Q: The target is RNA polymerase subunit sigma from Eubacteriales, possibly just one domain of it: METDVELIRKWKDGDEDAFDAMYQRYKQTAMRTAWLLCHNLADSEDIVQETFVQCYFHIRELKDENRFRPWMLKCLVRTGWKLMKKQKKEMPEEQMELHLEREKYLETTFSGKTAGEPLEEAIAREFSGELTKAIRRLSEKHRLVIVLYYYDELSVHEIAKITGCLEGTVKSRLHFARRQLKKMLSDAGEEETGRVIYERG

The starting design is a 76-residue minibinder: MSIKEILFRMYEKEKNPGARRILLGLMDFMDDNEELVKLFVEGKLDESDKRLFIEIAMEKKGFENEEEVKDYYKNR

Predicted structure:
Amino acid sequence: METDVELIRKWKDGDEDAFDAMYQRYKQTAMRTAWLLCHNLADSEDIVQETFVQCYFHIRELKDENRFRPWMLKCLVRTGWKLMKKQKKEMPEEQMELHLEREKYLETTFSGKTAGEPLEEAIAREFSGELTKAIRRLSEKHRLVIVLYYYDELSVHEIAKITGCLEGTVKSRLHFARRQLKKMLSDAGEEETGRVIYERG
Amino acid sequence: MSIKEILFRMYEKEKNPGARRILLGLMDFMDDNEELVKLFVEGKLDESDKRLFIEIAMEKKGFENEEEVKDYYKNR
Repeated sequence: METDVELIRKWKDGDEDAFDAMYQRYKQTAMRTAWLLCHNLADSEDIVQETFVQCYFHIRELKDENRFRPWMLKCLVRTGWKLMKKQKKEMPEEQMELHLEREKYLETTFSGKTAGEPLEEAIAREFSGELTKAIRRLSEKHRLVIVLYYYDELSVHEIAKITGCLEGTVKSRLHFARRQLKKMLSDAGEEETGRVIYERG
Repeated sequence: MSIKEILFRMYEKEKNPGARRILLGLMDFMDDNEELVKLFVEGKLDESDKRLFIEIAMEKKGFENEEEVKDYYKNR
């Protein structure tokens, strides 16, 4: 199996099969992260699809090819924010040309596919417990750092770069998120059953 | 049932690596969960869980390196 570095170098040289191999390698990671952040399958599919469009057109900006995973996750987080802000109406001429290219790329590459049809069912099954419910109830800012830190295994430093926050801010958000999760899980255990049940969802 | 027992039972059943790491982080850490400490001492945590256990112990207890963590919990 080729390394990420080998595939990315081929991809930068225009090798479409290398891009597809990277997409196949990372699509599940991207979909799981998107779903954990937004808890909406349709939005998650849109985020993942647009994320890989962004990766496709911006791969040459990735200077350290060993760092694709955190770079891709940065694209994913930023794409999620952009989709929430799509109410902005202005689109510069440079972005208009890129937008048209992206529409053609999406039509060619993803037509007749969804990023998550059988994958969506696997993800929903994997994340159907009390912990996932508790994560969904966190504020967006706390959910983001919990998901990036624990599910995506990013460092505080990497999360700070992705989010544009100070490292101290990331640390305090993790601390608060952990306290909230502990409280939510304690309350769920006390409400009924006599045992901890991931099934309560 | 105490929150300690709730978290440990969730951890035992959990298969997702990220969820396991969260549950380790929520267990109020090592001093309050003898079964978790036993898994660490016996080398039964996977590498990701072990590193997180060590990192949290270093932060919470003020240990300077991984070996101090191992010595502390093996000698408890």

How does it sit on the target?

A: On the binder's second helix, A19, R21 and I22 gather around target Y150 and Y151, with R21 also forming a salt bridge to target E153, while L26 lies against target R178, L181 and K182. From the first helix, I3, I6 and M10 cover the target stretch from K182 to G189. In the loops, binder N16 hydrogen-bonds to target E126 and binder D28 pairs with target K182. Binder L52, on the fourth helix, meets target Y150.

All structures and outcomes here are computed, and none has been checked by experiment. Each mutant is made from, and compared with, the best design so far, called the template.

Q: Following L26V, how does the binder compare with the template?

A: It is predicted to bind comparably, so the template stays. The shorter valine still touches target L181 and K182 but loses R178, while binder L7 picks up target L185. A smaller nonpolar side chain seems adequate here.

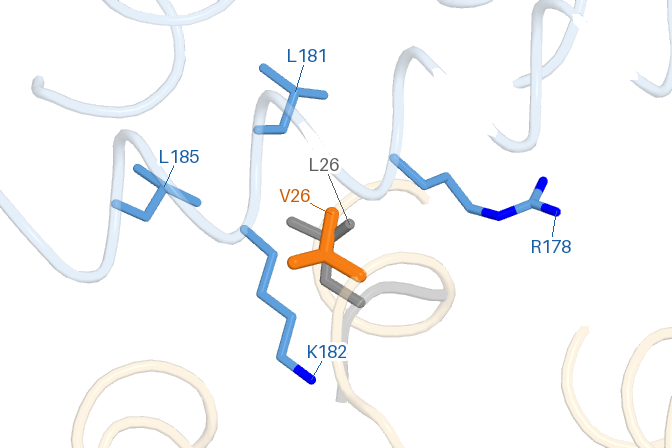
L26V, with the old side chain in gray, the new one in orange, and target R178, L181, K182 and L185 in blue. Only one of the repeated predictions is pictured each time, with dashes for its possible hydrogen bonds; the text counts only contacts that most of the models share.

Q: Is G18M an upgrade for binding?

A: No, it is a predicted downgrade. Binder G18, in the second helix, only grazes target Y150 and Y151, and with methionine the binder cannot be placed reliably. There may be too little room beside those rings for a long side chain.

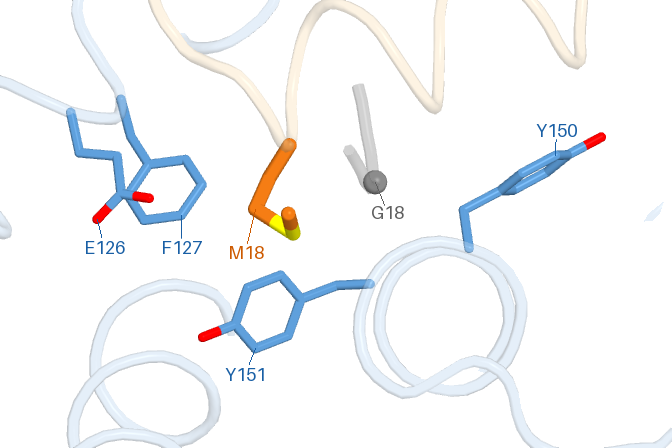
G18M, shown with target E126, F127, Y150 and Y151.

Q: How does binding shift, if at all, with I22N?

A: It shifts downward in the prediction. Binder I22 nestles among target L131, Y150 and Y151, whereas the mutant has no dependable binding position. A polar amide is probably a poor match for this largely hydrophobic patch.

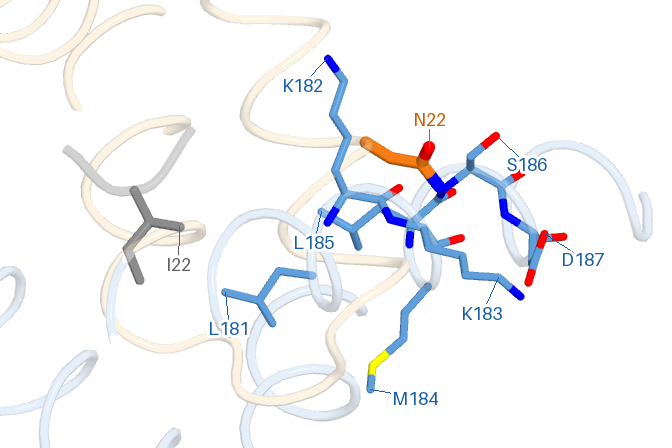
The I22N mutant laid onto the template's pose, with target residues L181 through D187.

Q: How would F29H change the interaction with the target?

A: It is expected to strengthen it, and this mutant becomes the template. Neither phenylalanine nor histidine at this binder loop position holds a lasting contact with the target. The binder settles differently, but direct contacts do not explain the gain.

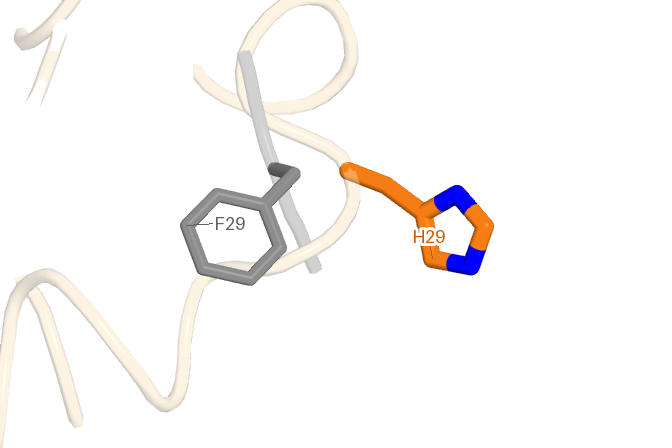
F29H, with no target residue near enough to draw.

Q: Does the I56L mutant retain less affinity than the template?

A: No, its predicted affinity is about the same, and I56 stays. This position in the binder's fourth helix has no persistent target contact with either of these similar side chains.

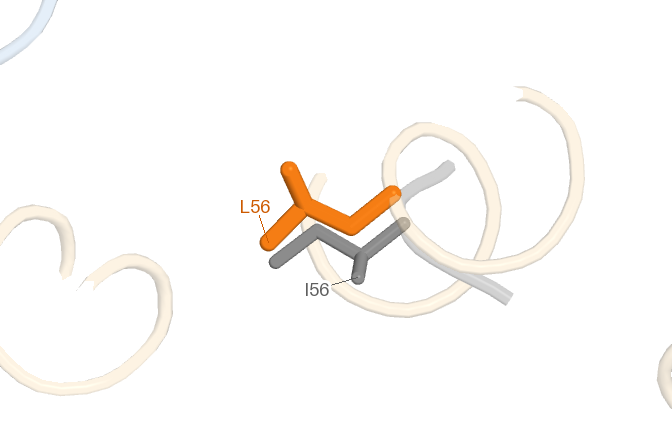
I56L, with no target residue within drawing range.

Q: Does L26E improve binding?

A: No, it makes predicted binding far worse. Binder L26 rests against target R178, L181 and K182, with a backbone hydrogen bond to K182, and the glutamate mutant finds no reliable placement. Although arginine and lysine are positively charged, their long carbon stems, together with the target leucine, probably make this a site for a nonpolar partner.

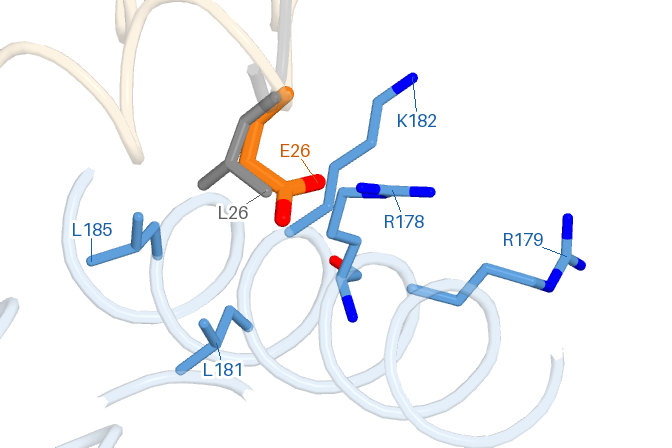
L26E, shown with target R178, R179, L181, K182 and L185.

Q: With I22K, how does binding compare with the template's?

A: It is modelled as far worse. In the template, binder I22 touches target L131, I146, Y150 and Y151; with lysine, no convincing complex emerges. Burying a charge among those side chains is likely to be costly, in keeping with the setback from asparagine.

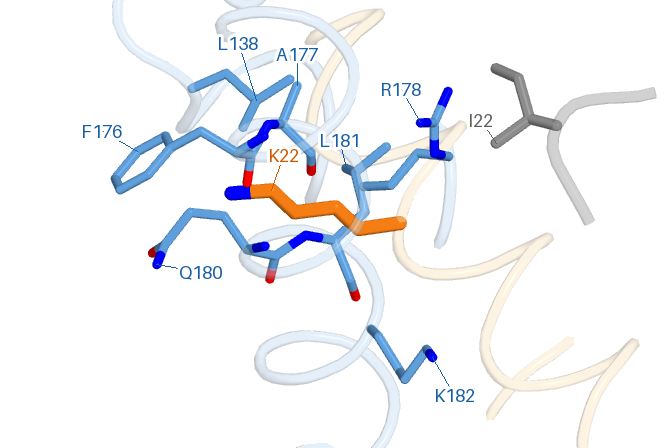
The I22K mutant laid onto the template's pose, with target L138, F176, A177, R178, Q180, L181 and K182.

Q: Is I22V an upgrade over the template?

A: Yes, it is a large predicted upgrade, and it joins F29H in the template. Valine keeps target L131, Y150 and Y151 but no longer reaches I146. Binder S48 gains a hydrogen bond to target E153 and binder L52 returns to target Y150, while binder I3 loses target L185. Valine is still nonpolar and branched but one carbon smaller, which may let the surfaces fit together more comfortably.

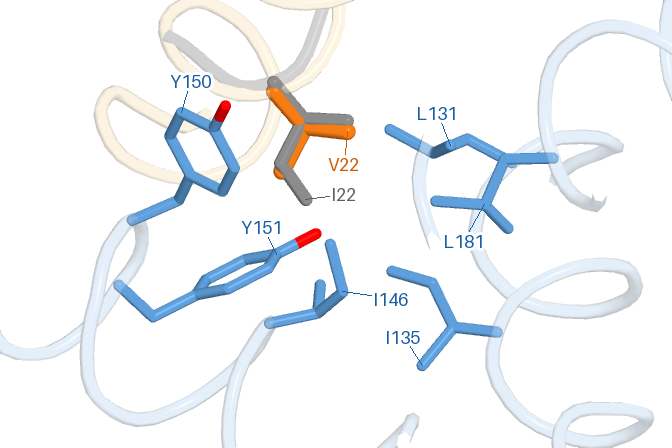
I22V, shown with target L131, I135, I146, Y150, Y151 and L181.

Q: Does binding shift with M10L, and if so, which way?

A: The computed shift is downward. From the binder's first helix, M10 spans target L131 and L185, but leucine reaches only L185. Methionine's longer, more flexible chain seems better able to bridge the two.

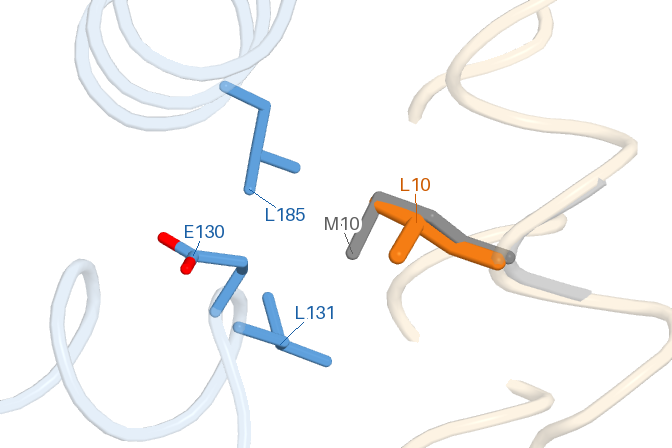
M10L, shown with target E130, L131 and L185.

Q: What would L45M do to the interaction?

A: It likely wouldn't change it, by the prediction, so L45 stays. This binder loop residue makes no regular contact with the target before or after the replacement.

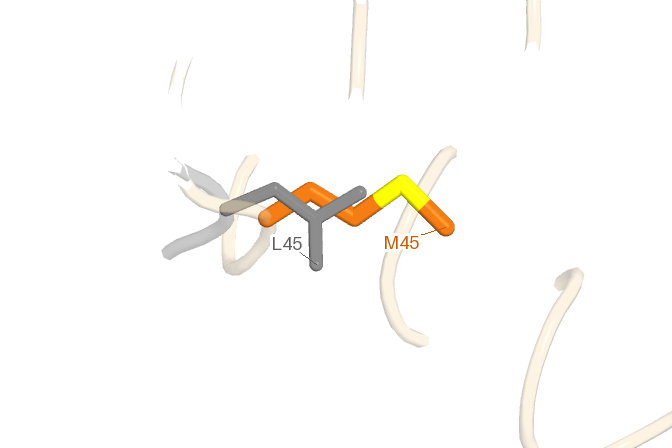
L45M, with no target residue close enough to show.

Q: Does the E47P mutant hold less affinity than the template?

A: No, it is expected to hold about the same, and it is not carried forward. Position 47, in the binder's fourth helix, has no stable target contact either way. Nearby, binder S48 loses its hydrogen bond to target E153 as binder R51 gains a salt bridge to it, and the two changes may offset each other.

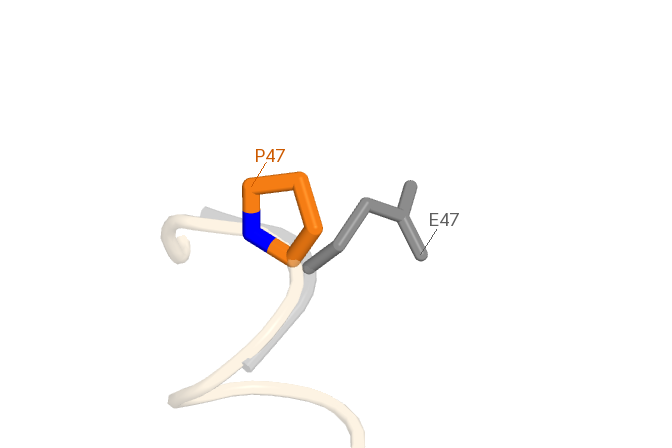
E47P, with no target residue near enough to appear.

Q: Does N16T improve binding to the target?

A: No, it worsens modelled binding. Binder N16 hydrogen-bonds to target E126 and leans on F127, whereas threonine only brushes target Y151. The bond from binder S48 to target E153 also goes. Threonine is polar too, but apparently lacks the reach or geometry of the amide.

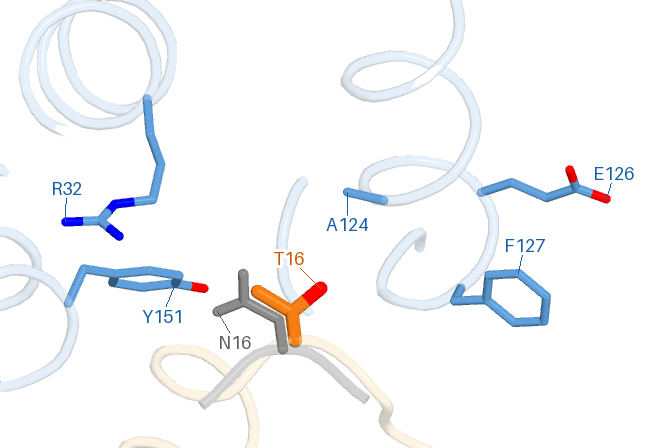
N16T, shown with target R32, A124, E126, F127 and Y151.

Q: Following N33Y, how does the binder measure up to the template?

A: It is predicted to bind better, and the template now carries F29H+I22V+N33Y. Neither side chain at this binder loop position engages the target consistently. Binder I3 regains target L185 while binder S48 loses its bond to target E153, so the benefit may be indirect; the contacts leave its cause unclear.

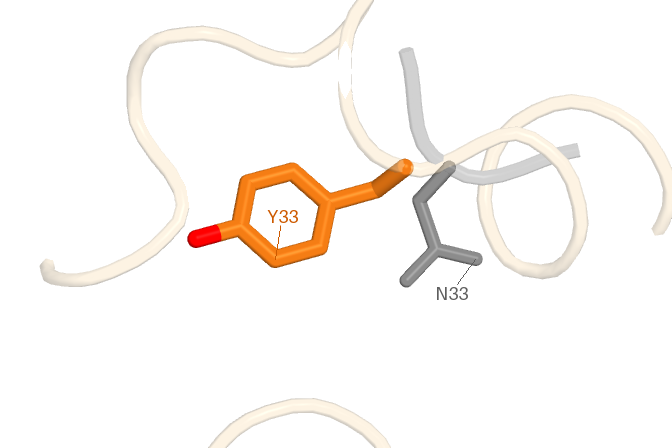
N33Y, with no target residue within drawing distance.

Q: Is L23F an upgrade for binding?

A: No, it is a sideways move in the prediction, and L23 stays. On the binder's second helix, leucine touches target L131, and phenylalanine adds target L185. Binder I3 also gains target K182, but binder M10 loses target L131. The larger ring may simply redistribute contact within the same patch.

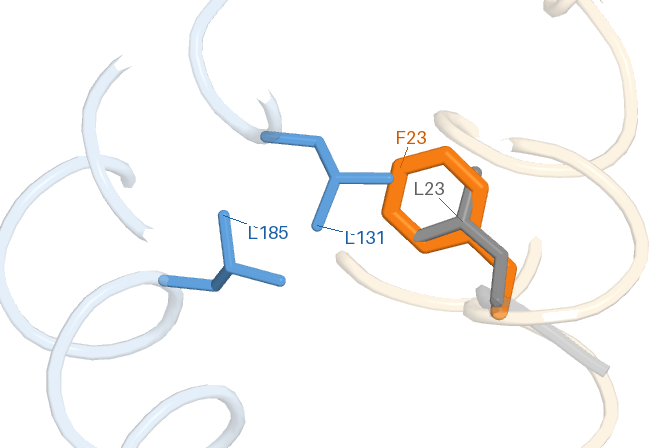
L23F, shown with target L131 and L185.

Q: How does binding shift, if at all, with F8E?

A: It is computed to shift downward. Position 8, in the binder's first helix, has no lasting target contact in either form, yet the binder moves. Binder I3 gains target K182, and binder H29 meets target R178 and forms a backbone hydrogen bond to K182. Lost are the binder's L26 backbone bond and D28 salt bridge to target K182, and its L52 contact with target Y150. Phenylalanine may support the binder's own fold, though these contacts cannot establish that.

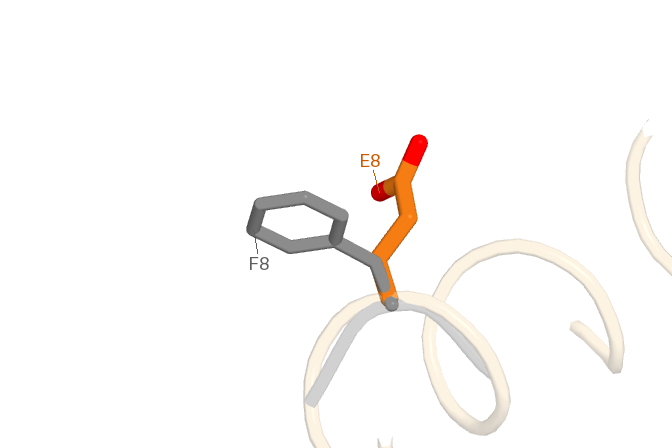
F8E, with no target residue close enough to draw.

Q: How would D71E change the interaction?

A: The prediction leaves it about the same, so the template stands. The replacement preserves the negative charge at a position in the binder's fifth helix where neither residue keeps hold of the target. Binder S48 gains a hydrogen bond and binder R51 a salt bridge to target E153, without an evident benefit.

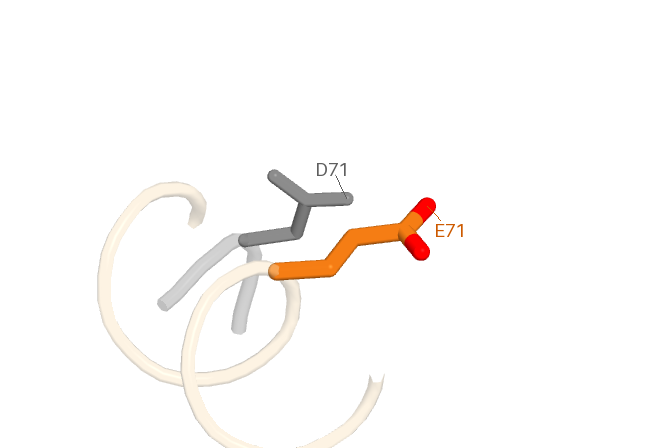
D71E, with no target residue near enough to show.

Q: Does the R21V mutant retain less affinity than the template?

A: Yes, its predicted affinity is far lower. Binder R21 lies against target Y150 and E153, hydrogen-bonding to the backbone of the first and forming a salt bridge with the second. Valine keeps only a nonpolar contact with Y150, and the binder moves, with the same gains and losses elsewhere as in F8E. Arginine's long reach and charged tip probably help anchor its orientation.

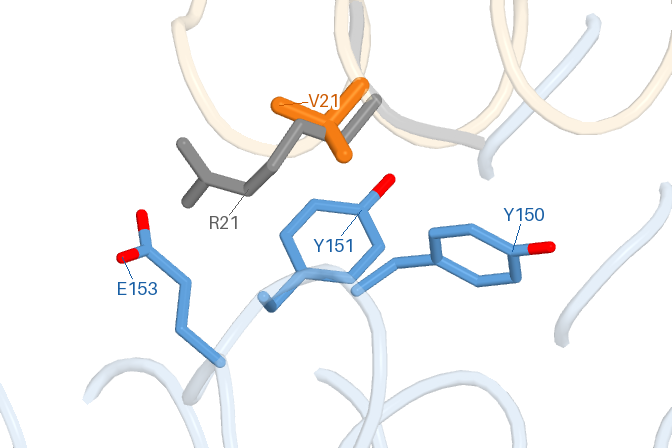
R21V, shown with target Y150, Y151 and E153.

Q: Does G25M improve binding?

A: No, it makes computed binding far worse. Binder G25, in the second helix, just skims target Y150 and R178. Methionine presses against both, but the binder shifts: its V22 loses target Y151, and its L26 backbone bond and D28 salt bridge to target K182 disappear. The added bulk seems to wedge apart surfaces that glycine lets sit close.

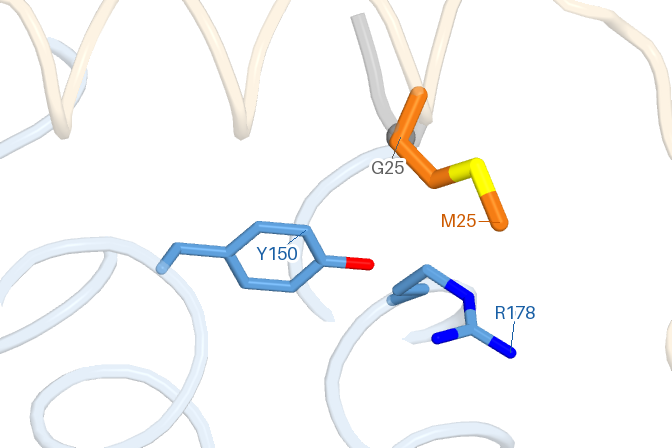
G25M, shown with target Y150 and R178.

Q: Which design comes out best overall?

A: The one carrying I22V+F29H+N33Y, which is predicted to bind far better than the start and has a confidently modelled interface: MSIKEILFRMYEKEKNPGARRVLLGLMDHMDDYEELVKLFVEGKLDESDKRLFIEIAMEKKGFENEEEVKDYYKNR

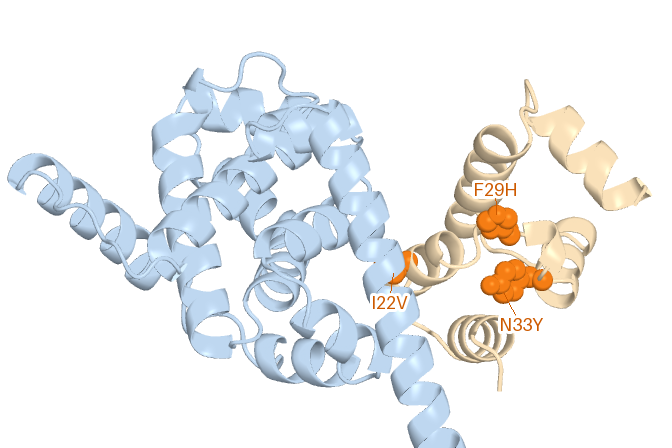
The whole final complex, with the target in pale blue, the binder in pale orange, and the side chains changed by I22V+F29H+N33Y as orange spheres.

Q: What does this target want from a binder?

A: The predictions favor a closely fitted nonpolar core. At binder position 22, facing target L131, Y150 and Y151, they prefer valine to isoleucine, and both to asparagine or lysine. They favor methionine at 10 to span target L131 and L185, and accept leucine or valine at 26 and leucine or phenylalanine at 23.

Around that core, they favor specific polar partners: binder R21 for target E153 and the Y150 backbone, and binder N16 for target E126. Binder I3, I6, A19, D28 and L52 complete the interface, though no mutant tests them. Away from direct contact, the predictions prefer H29, Y33 and F8 in the binder, for reasons that remain uncertain.

They argue against glutamate at binder position 26, giving up the polar contacts at 16 and 21, and putting methionine's bulk in place of the glycines at 18 and 25, where leaving room appears to matter more than adding contact.